The surface this binder starts out covering is mostly one face of a helix near the N-terminus of its target, an XRE family transcriptional regulator. It is a strip of phenylalanine, isoleucine, leucine and alanine side chains, with lysines toward one end. The binder is a 63-residue minibinder with two helices, and it lays the second along that strip.

The target sequence: MTKRVFEDIKAGLEEAIAIAQGDIGEARIHVPSSIDVRGLRKRLGLTQGQFADRYGFSIGAVRDWEQGRATPEGATRAFLLVIEREPEAVERALRAA

The starting binder: SDADEARRREIERSLAIIRAKAESAQYLRERGPDDPDTRELIELYEEAVVAFKERVERLRAQQ

In silico complex, binder last:
Amino acid sequence: MTKRVFEDIKAGLEEAIAIAQGDIGEARIHVPSSIDVRGLRKRLGLTQGQFADRYGFSIGAVRDWEQGRATPEGATRAFLLVIEREPEAVERALRAA
Amino acid sequence: SDADEARRREIERSLAIIRAKAESAQYLRERGPDDPDTRELIELYEEAVVAFKERVERLRAQQ
């Protein structure tokens, strides 16, 4: 396992733990654990199509996430969390590719 | 209701995460190298399992 792969997995696990623990003290009503994809997209100033194109998602997936018909999981969820926390770093990385 | 359905989906997603993380921890215990980085990942996978189990219990208690 390379050091870079180790650090990526570790960061993802630490983030997952923090997300799970952030539900402490919530009301009896269901606490959403899904990423607010619509809010993220709007903060970036993108349409659904532009968001899908920039980050390599299908537009159908973006629509389903925003409507609550599906939840991002696995690597997709991890990438959305990175976009949410470090949008400028992601854009720099994608522009350099 | 929509809230009940969302809660059930979140419980199921959390259970899937628990299974995946437990499997990853077990794989590393059985097949991974005996070094500090691997031991740290095992501990983190197990911590994630615990955190999501507690999340499931909290979600179930919201009924």
């Amino acid at each position: 396992m390379t050091k870079r792969v180790f650090e990526d997995i570790k960061a993802g696990l630490e983030e997952a733990i923090a997300i799970a623990q952030g539900d402490i003290g919530e009301a009896r009503i269901h606490v959403p654990s899904s990423i607010d994809v619509r809010g993220l997209r709007k903060r970036l100033g993108l349409t659904q199509g532009q968001f899908a194109d920039r980050y390599g998602f299908s537009i159908g997936a973006v629509r389903d996430w925003e409507q609550g018909r599906a939840t991002p999981e696995g690597a997709t969820r991890a990438f959305l969390l990175v976009i949410e926390r470090e949008p400028e770093a992601v854009e720099r990385a994608l522009r350099a590719a | 209701s929509d809230a009940d359905e969302a809660r059930r989906r979140e419980i199921e997603r959390s259970l899937a995460i628990i299974r995946a993380k437990a499997e990853s921890a077990q794989y590393l215990r059985e097949r991974g190298p005996d070094d500090p980085d691997t031991r740290e990942l095992i501990e983190l996978y197990e911590e994630a399992v615990v955190a999501f189990k507690e999340r499931v219990e909290r979600l179930r208690a919201q009924q």

At the outset, binder residues L41, L44, Y45, A48 and F52 cover the stretch from target F6 to A20, while binder D37 and E40 form salt bridges with target K3 and K10. Each mutant is built on the best design so far, which we'll call the template, and mutations always refer to the binder. Every structure here, like every gain, loss or tie, is a computational estimate rather than a measurement.

Does R58Y/Q62F weaken or strengthen binding to the target? It is predicted to weaken it. In the template, binder R58 hydrogen bonds to the backbone of target A20, and binder Q62 rests against target R28. With aromatic rings at both positions, the binder can no longer be placed reliably. Losing arginine's long-reaching hydrogen bond donor is a plausible cause, though the two mutations can't be separated. The starting design remains the template.

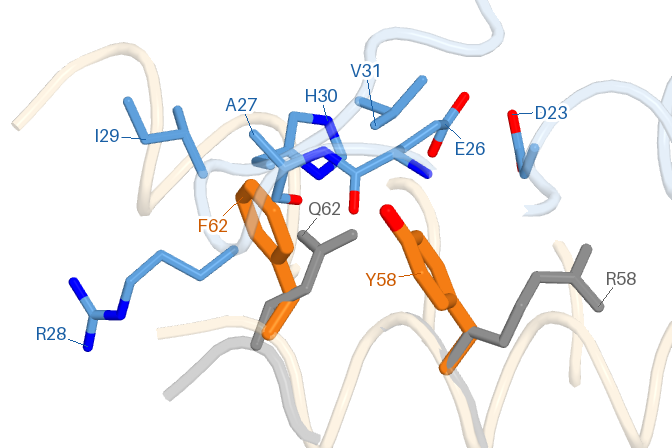
R58Y/Q62F laid onto the template's pose near target R28 and its neighbours, with old side chains in gray, new ones in orange and target residues in blue. Throughout, dashed lines are the polar contacts of just the one model drawn; some don't hold up in repeat predictions, and the text doesn't count them.

Would the A51T/Q63L mutant be a stronger or a weaker candidate for binding? Weaker, by prediction, so it is set aside. Binder A51 only grazes target I17, A20 and Q21, and Q63, at the binder's tip, has no lasting contact. The mutant has no dependable pose. One reading is that position 51 lies too near the target helix to accept a branched threonine.

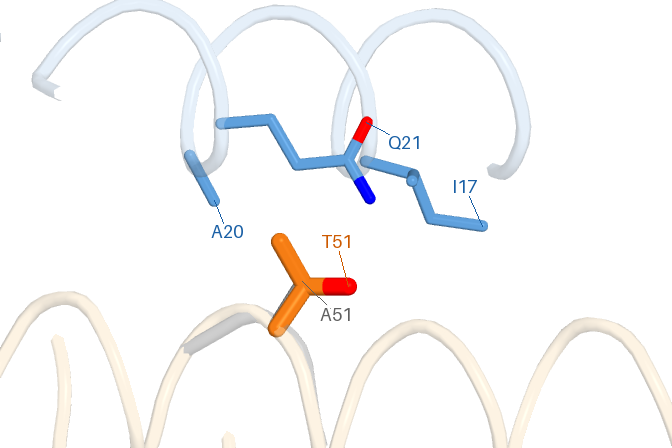
A51T laid onto the template's pose, beside target I17, A20 and Q21.

Would you expect K21Y/E47R to help this binder engage the target? Yes, it is predicted to help. Binder K21, on the first helix, touches only target L13. The pose shifts in the mutant, and Y21 meets target L13, A16 and V82, a nonpolar patch that probably suits a broad ring better than a charged lysine. Binder E47 leans on target I17, which R47 merely brushes. Both mutations enter the template.

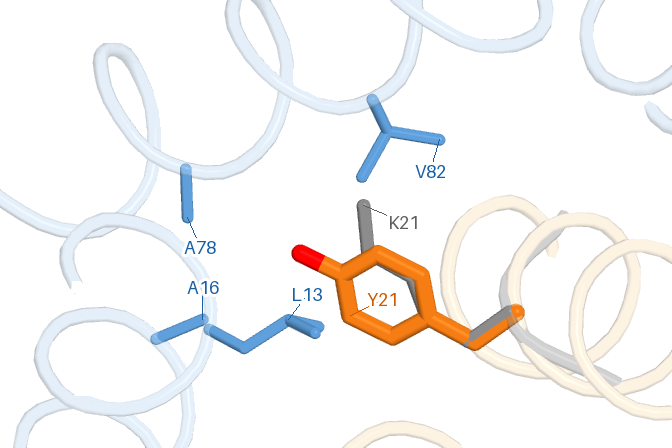
K21Y with target L13, A16, A78 and V82, the old binder laid onto the new pose.

Does R13Q/Y45R weaken or strengthen binding? It strengthens predicted binding, and both mutations are kept. Binder R13 hardly reaches target G56 and T76, whereas Q13 settles against target F79. At binder position 45, arginine retains tyrosine's contact with target L13 and adds a salt bridge to target E86. Its hydrocarbon stem and charged tip seem well matched to this border between greasy and acidic surface.

Elsewhere, binder E10, A20 and F52 pick up target A75, V90 and A78, respectively, while binder Y21 lets go of target A16 and binder E40 of target F6.

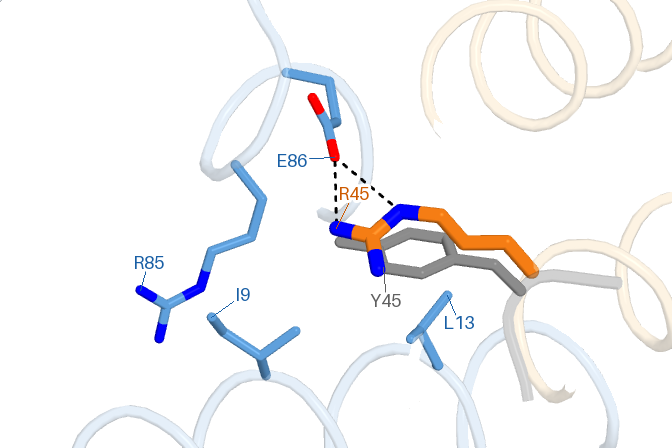
Y45R among target I9, L13, R85 and E86.

Would E12R/A16I make a stronger or a weaker candidate? Stronger, the prediction suggests. Binder position 12 has no settled contact as either glutamate or arginine. Binder A16 already touches target F79 and L94, and isoleucine keeps both while reaching target A93. Fuller packing of this hydrophobic patch is the likelier explanation, although the charge reversal could contribute. The pair is carried forward.

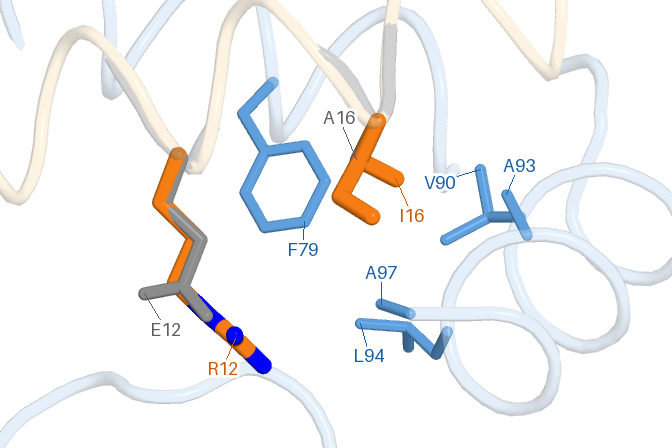
A16I and E12R, shown with target F79, V90, A93, L94 and A97.

Would you expect R45L/R60A to help engagement? No, it is predicted to hinder it badly. Binder position 60 makes no steady contact before or after. Binder L45 still lies against target L13, but it cannot replace arginine's salt bridge to target E86. That suggests nonpolar contact alone falls short here, and the template keeps both arginines.

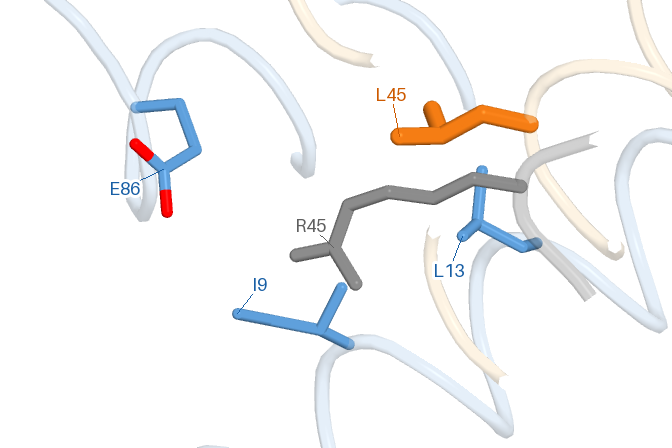
R45L beside target I9, L13 and E86.

Does R19Y/A48M weaken or strengthen binding? It sharply weakens predicted binding and is dropped. Binder R19 touches target A93, and tyrosine adds target A96. Binder A48 touches target I17, and methionine spreads onto target L13 and A16 too, while binder R47 moves closer to target I17. These added contacts don't explain the loss. Methionine may be too long for the space, but that is a guess.

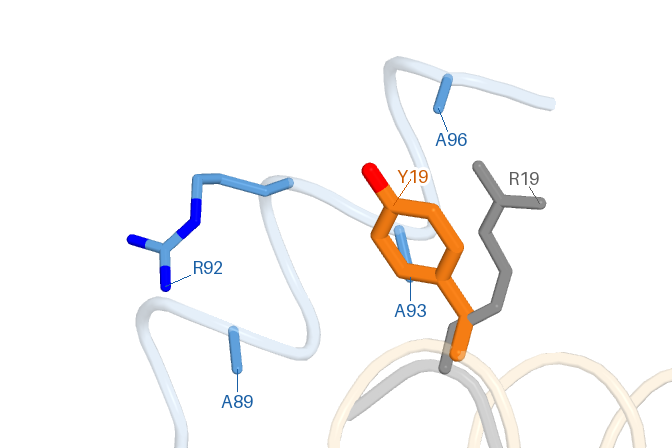
R19Y with target A89, R92, A93 and A96.

Would the L41A/A51V mutant be a stronger or a weaker candidate? Much weaker, as computed, with no trustworthy pose. Binder L41 normally nestles among target M1, F6, I9 and K10, and alanine would leave much of that space empty. Valine, meanwhile, puts a branched side chain where binder A51 skims target I17, A20 and Q21. Either could be responsible, and neither is kept.

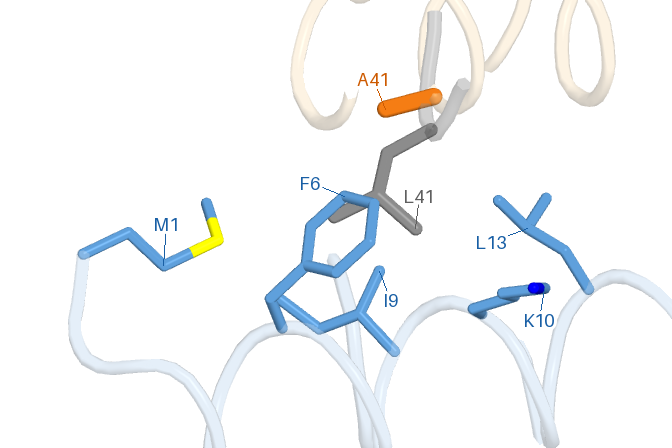
L41A among target M1, F6, I9, K10 and L13.

Should E23F/R55Y help the binder engage its target? Yes, modelled engagement improves. Binder E23 has a salt bridge with target R92, which F23 gives up while lying against both R92 and A93 of the target. An aromatic ring can pack well along an arginine, which may repay the lost charge pair. Binder Y55 rests on target A20, which R55 scarcely reached.

In addition, binder Q13 gains a hydrogen bond to target T76, binder R19 reaches target A97, and binder Y21 recovers target A16. This mutant becomes the template.

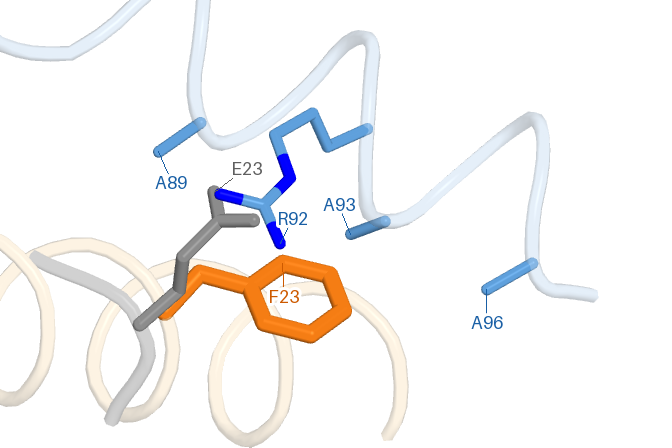
E23F next to target A89, R92, A93 and A96.

Does Y21D/R45Y weaken or strengthen binding? It is predicted to weaken it greatly. Binder Y21 by now covers target L13, A16, V82 and E86, whereas aspartate just grazes target L13 and V82 and brings a negative charge to a greasy patch with an acidic neighbour. Binder Y45 keeps target L13 but trades the salt bridge with target E86 for a hydrogen bond. Both changes look costly, despite closer contact between binder R47 and target I17. The template stands.

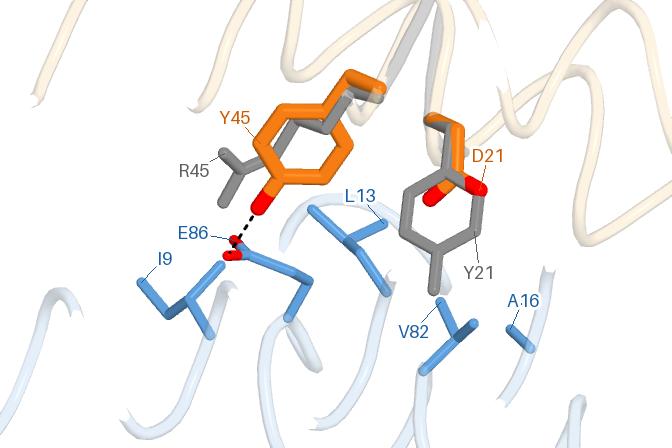
R45Y and Y21D with target I9, L13, A16, V82 and E86.

Would A20F/R47V be a stronger or a weaker candidate? Far weaker, in the prediction. Binder A20 sits against target A89 and V90, while phenylalanine contacts target F79, V90, A93 and L94. Binder V47 meets target I17 more fully than arginine does, and binder I17 and Y27 gain target A75 and R92.

However, binder Q13 loses its hydrogen bond to target T76 and its contact with target F79, and binder I16 loses target L94. The large ring may be displacing its own neighbours. Neither mutation goes forward.

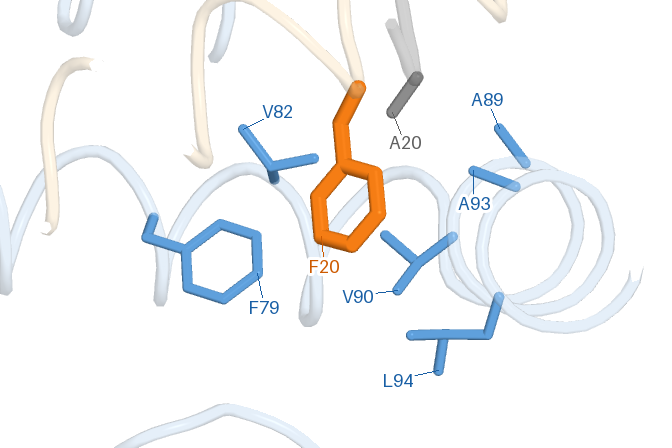
A20F among target F79, V82, A89, V90, A93 and L94.

Would you expect L41D/R45N to help engagement? No, it is expected to hinder it severely, and no reliable pose emerges. Aspartate puts a charge where binder L41 fits among target M1, F6, I9 and K10. Asparagine is short and neutral, a poor stand-in for binder R45 against target L13 and E86. Both probably hurt, and the template is unchanged.

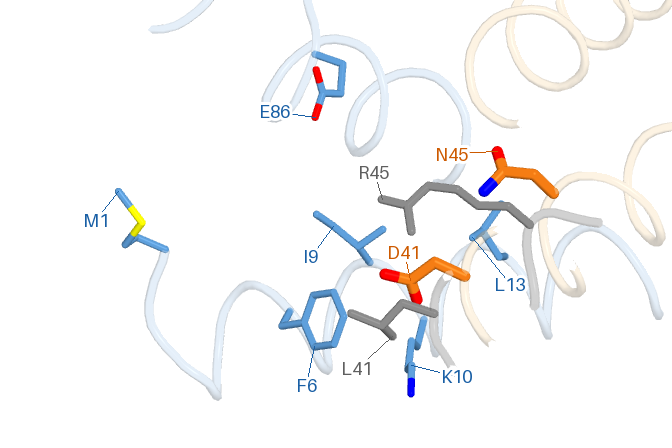
L41D/R45N with target M1, F6, I9, K10, L13 and E86.

Does F52Q/R58L weaken or strengthen binding? Computed binding weakens a great deal, so the mutant is discarded. Binder F52 spans target A16, A20 and A78, but glutamine manages only a light touch on target A20. Leucine at binder position 58 loses arginine's hydrogen bond to the target A20 backbone and finds no new partner.

The effects spread: binder A51 gains target Q21, but binder Q13 loses its hydrogen bond to target T76, and binder I17 and Y21 lose target A78 and A16. Either mutation could lie behind the drop.

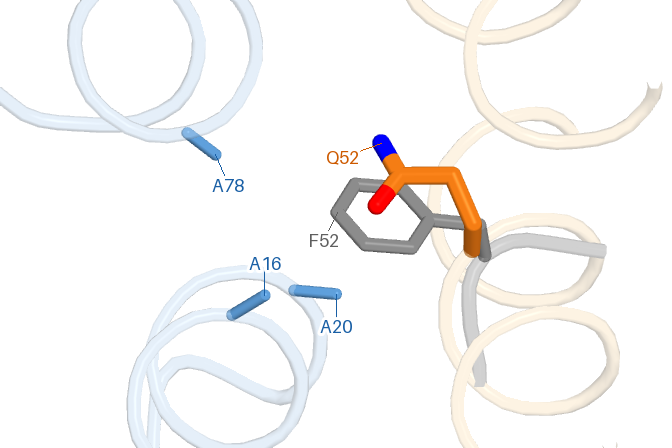
F52Q beside target A16, A20 and A78.

Would the E40L/A51K mutant be a stronger or a weaker candidate? Much weaker is the prediction, and its position on the target is uncertain. Leucine cannot make binder E40's salt bridge with target K10. Lysine brings length and charge to binder position 51, close to target I17, A20 and Q21. A lost charge pair and crowding are both plausible, and the template stays as it is.

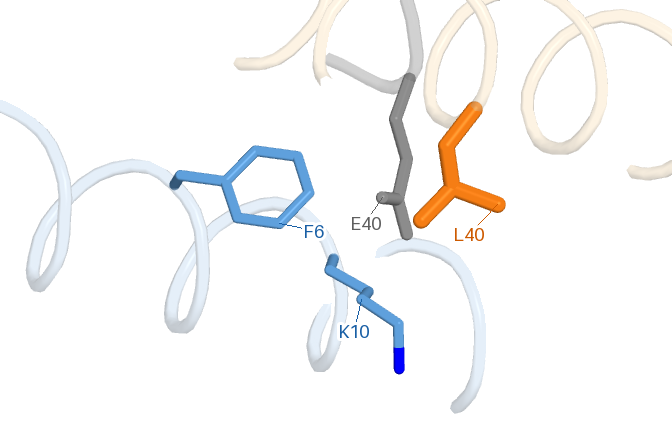
E40L with target F6 and K10.

Would you expect A48V/F52T to help the binder engage? No, predicted engagement is about the same, and the template is retained. Valine extends binder position 48 from target I17 onto target L13 and A16. Threonine surrenders binder F52's contacts with target A16 and A78 and only brushes target A20. Binder R47 gains target I17, while binder Q13 loses its hydrogen bond to target T76 and binder I17 and Y21 lose target V82 and A16.

Valine may compensate for the missing ring. Alternatively, binder F52 may matter less than it appears to, which would point to R58L in the earlier F52Q/R58L loss.

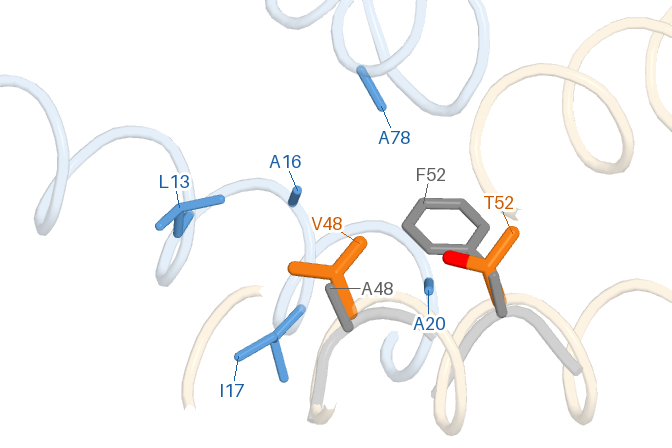
A48V/F52T with target L13, A16, I17, A20 and A78.

Does E10A/Q63L weaken or strengthen binding? It is predicted to strengthen it, and both mutations join the template. Binder E10 lies against target A75, which alanine hardly reaches, and binder position 63 has no stable contact either way. The contacts offer no explanation for the gain. Still, Q63L is tolerated here, which makes A51T the likelier culprit in their earlier pairing.

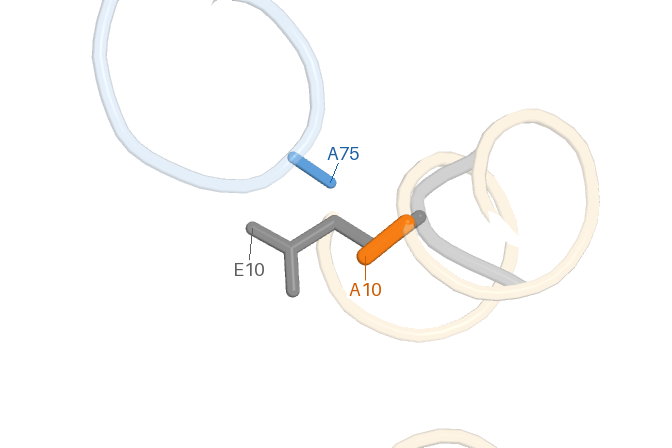
E10A next to target A75.

Would L41Y/R47A be a stronger or a weaker candidate? Far weaker, as modelled, so it is not adopted. Binder Y41 keeps leucine's contacts with target M1, F6 and I9 but exchanges target K10 for L13. Binder position 47 only skims target I17 before and after, and binder Q13 loses its packing against target T76. Tyrosine may be too bulky or polar for leucine's place, though the missing arginine could also matter.

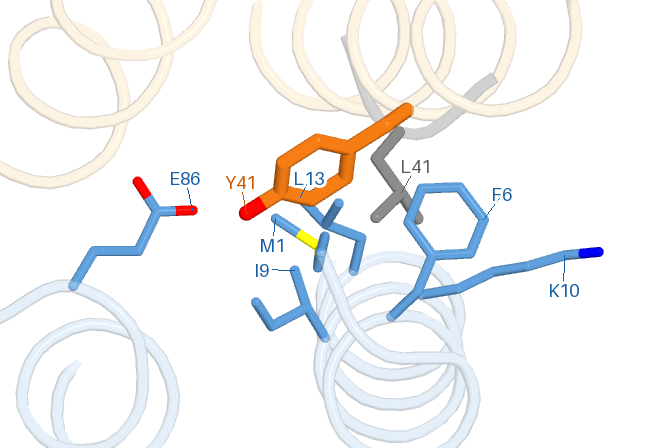
L41Y among target M1, F6, I9, K10, L13 and E86.

The best design overall is the template left by E10A/Q63L. It carries E10A/E12R/R13Q/A16I/K21Y/E23F/Y45R/E47R/R55Y/Q63L, has a confidently modelled interface, and is predicted to be a far better binder than the starting design.

Its sequence: SDADEARRRAIRQSLIIIRAYAFSAQYLRERGPDDPDTRELIELRERAVVAFKEYVERLRAQL

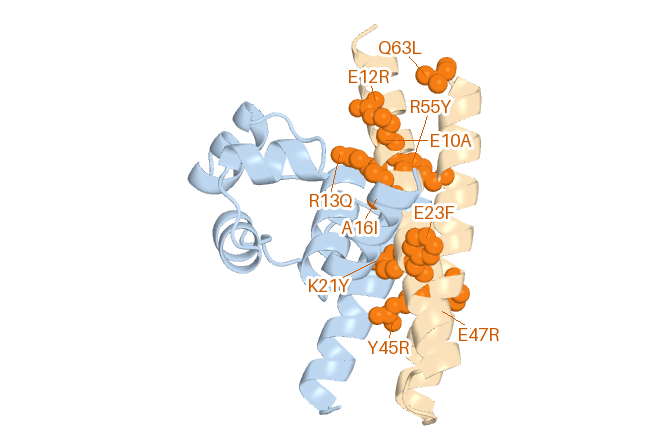
The whole final complex, with the target in pale blue, the binder in pale orange and side chains that differ from the start as orange spheres.

For this target, the predictions favor a binder that uses both helices, covering the N-terminal strip as well as the surface from target A75 to A97. Since mutations came in pairs, preferences at single positions are inferences. On the binder's first helix, they point to glutamine at 13 to hydrogen bond with target T76, isoleucine at 16 against target F79 and L94, and a small residue at 20. Aromatic rings suit binder position 21, between target L13 and V82, and position 23, against target R92 and A93.

On the binder's second helix, the predictions favor leucine at 41 among target M1, F6, I9 and K10, flanked by glutamate at 40 for target K10 and arginine at 45 for target E86. Farther along, they favor alanine at binder positions 48 and 51, with F52 and Y55 covering target A20 and R58 hydrogen bonding to its backbone, although valine at 48 with threonine at 52 does about as well.

The changes to avoid in the binder are replacing L41, removing the charge at 40, 45 or 58, putting an acid at 21, enlarging 20 or 51, and placing a long side chain at 48. Extra contact is no guarantee of better predicted binding, and some of the smallest side chains in this interface seem best left small.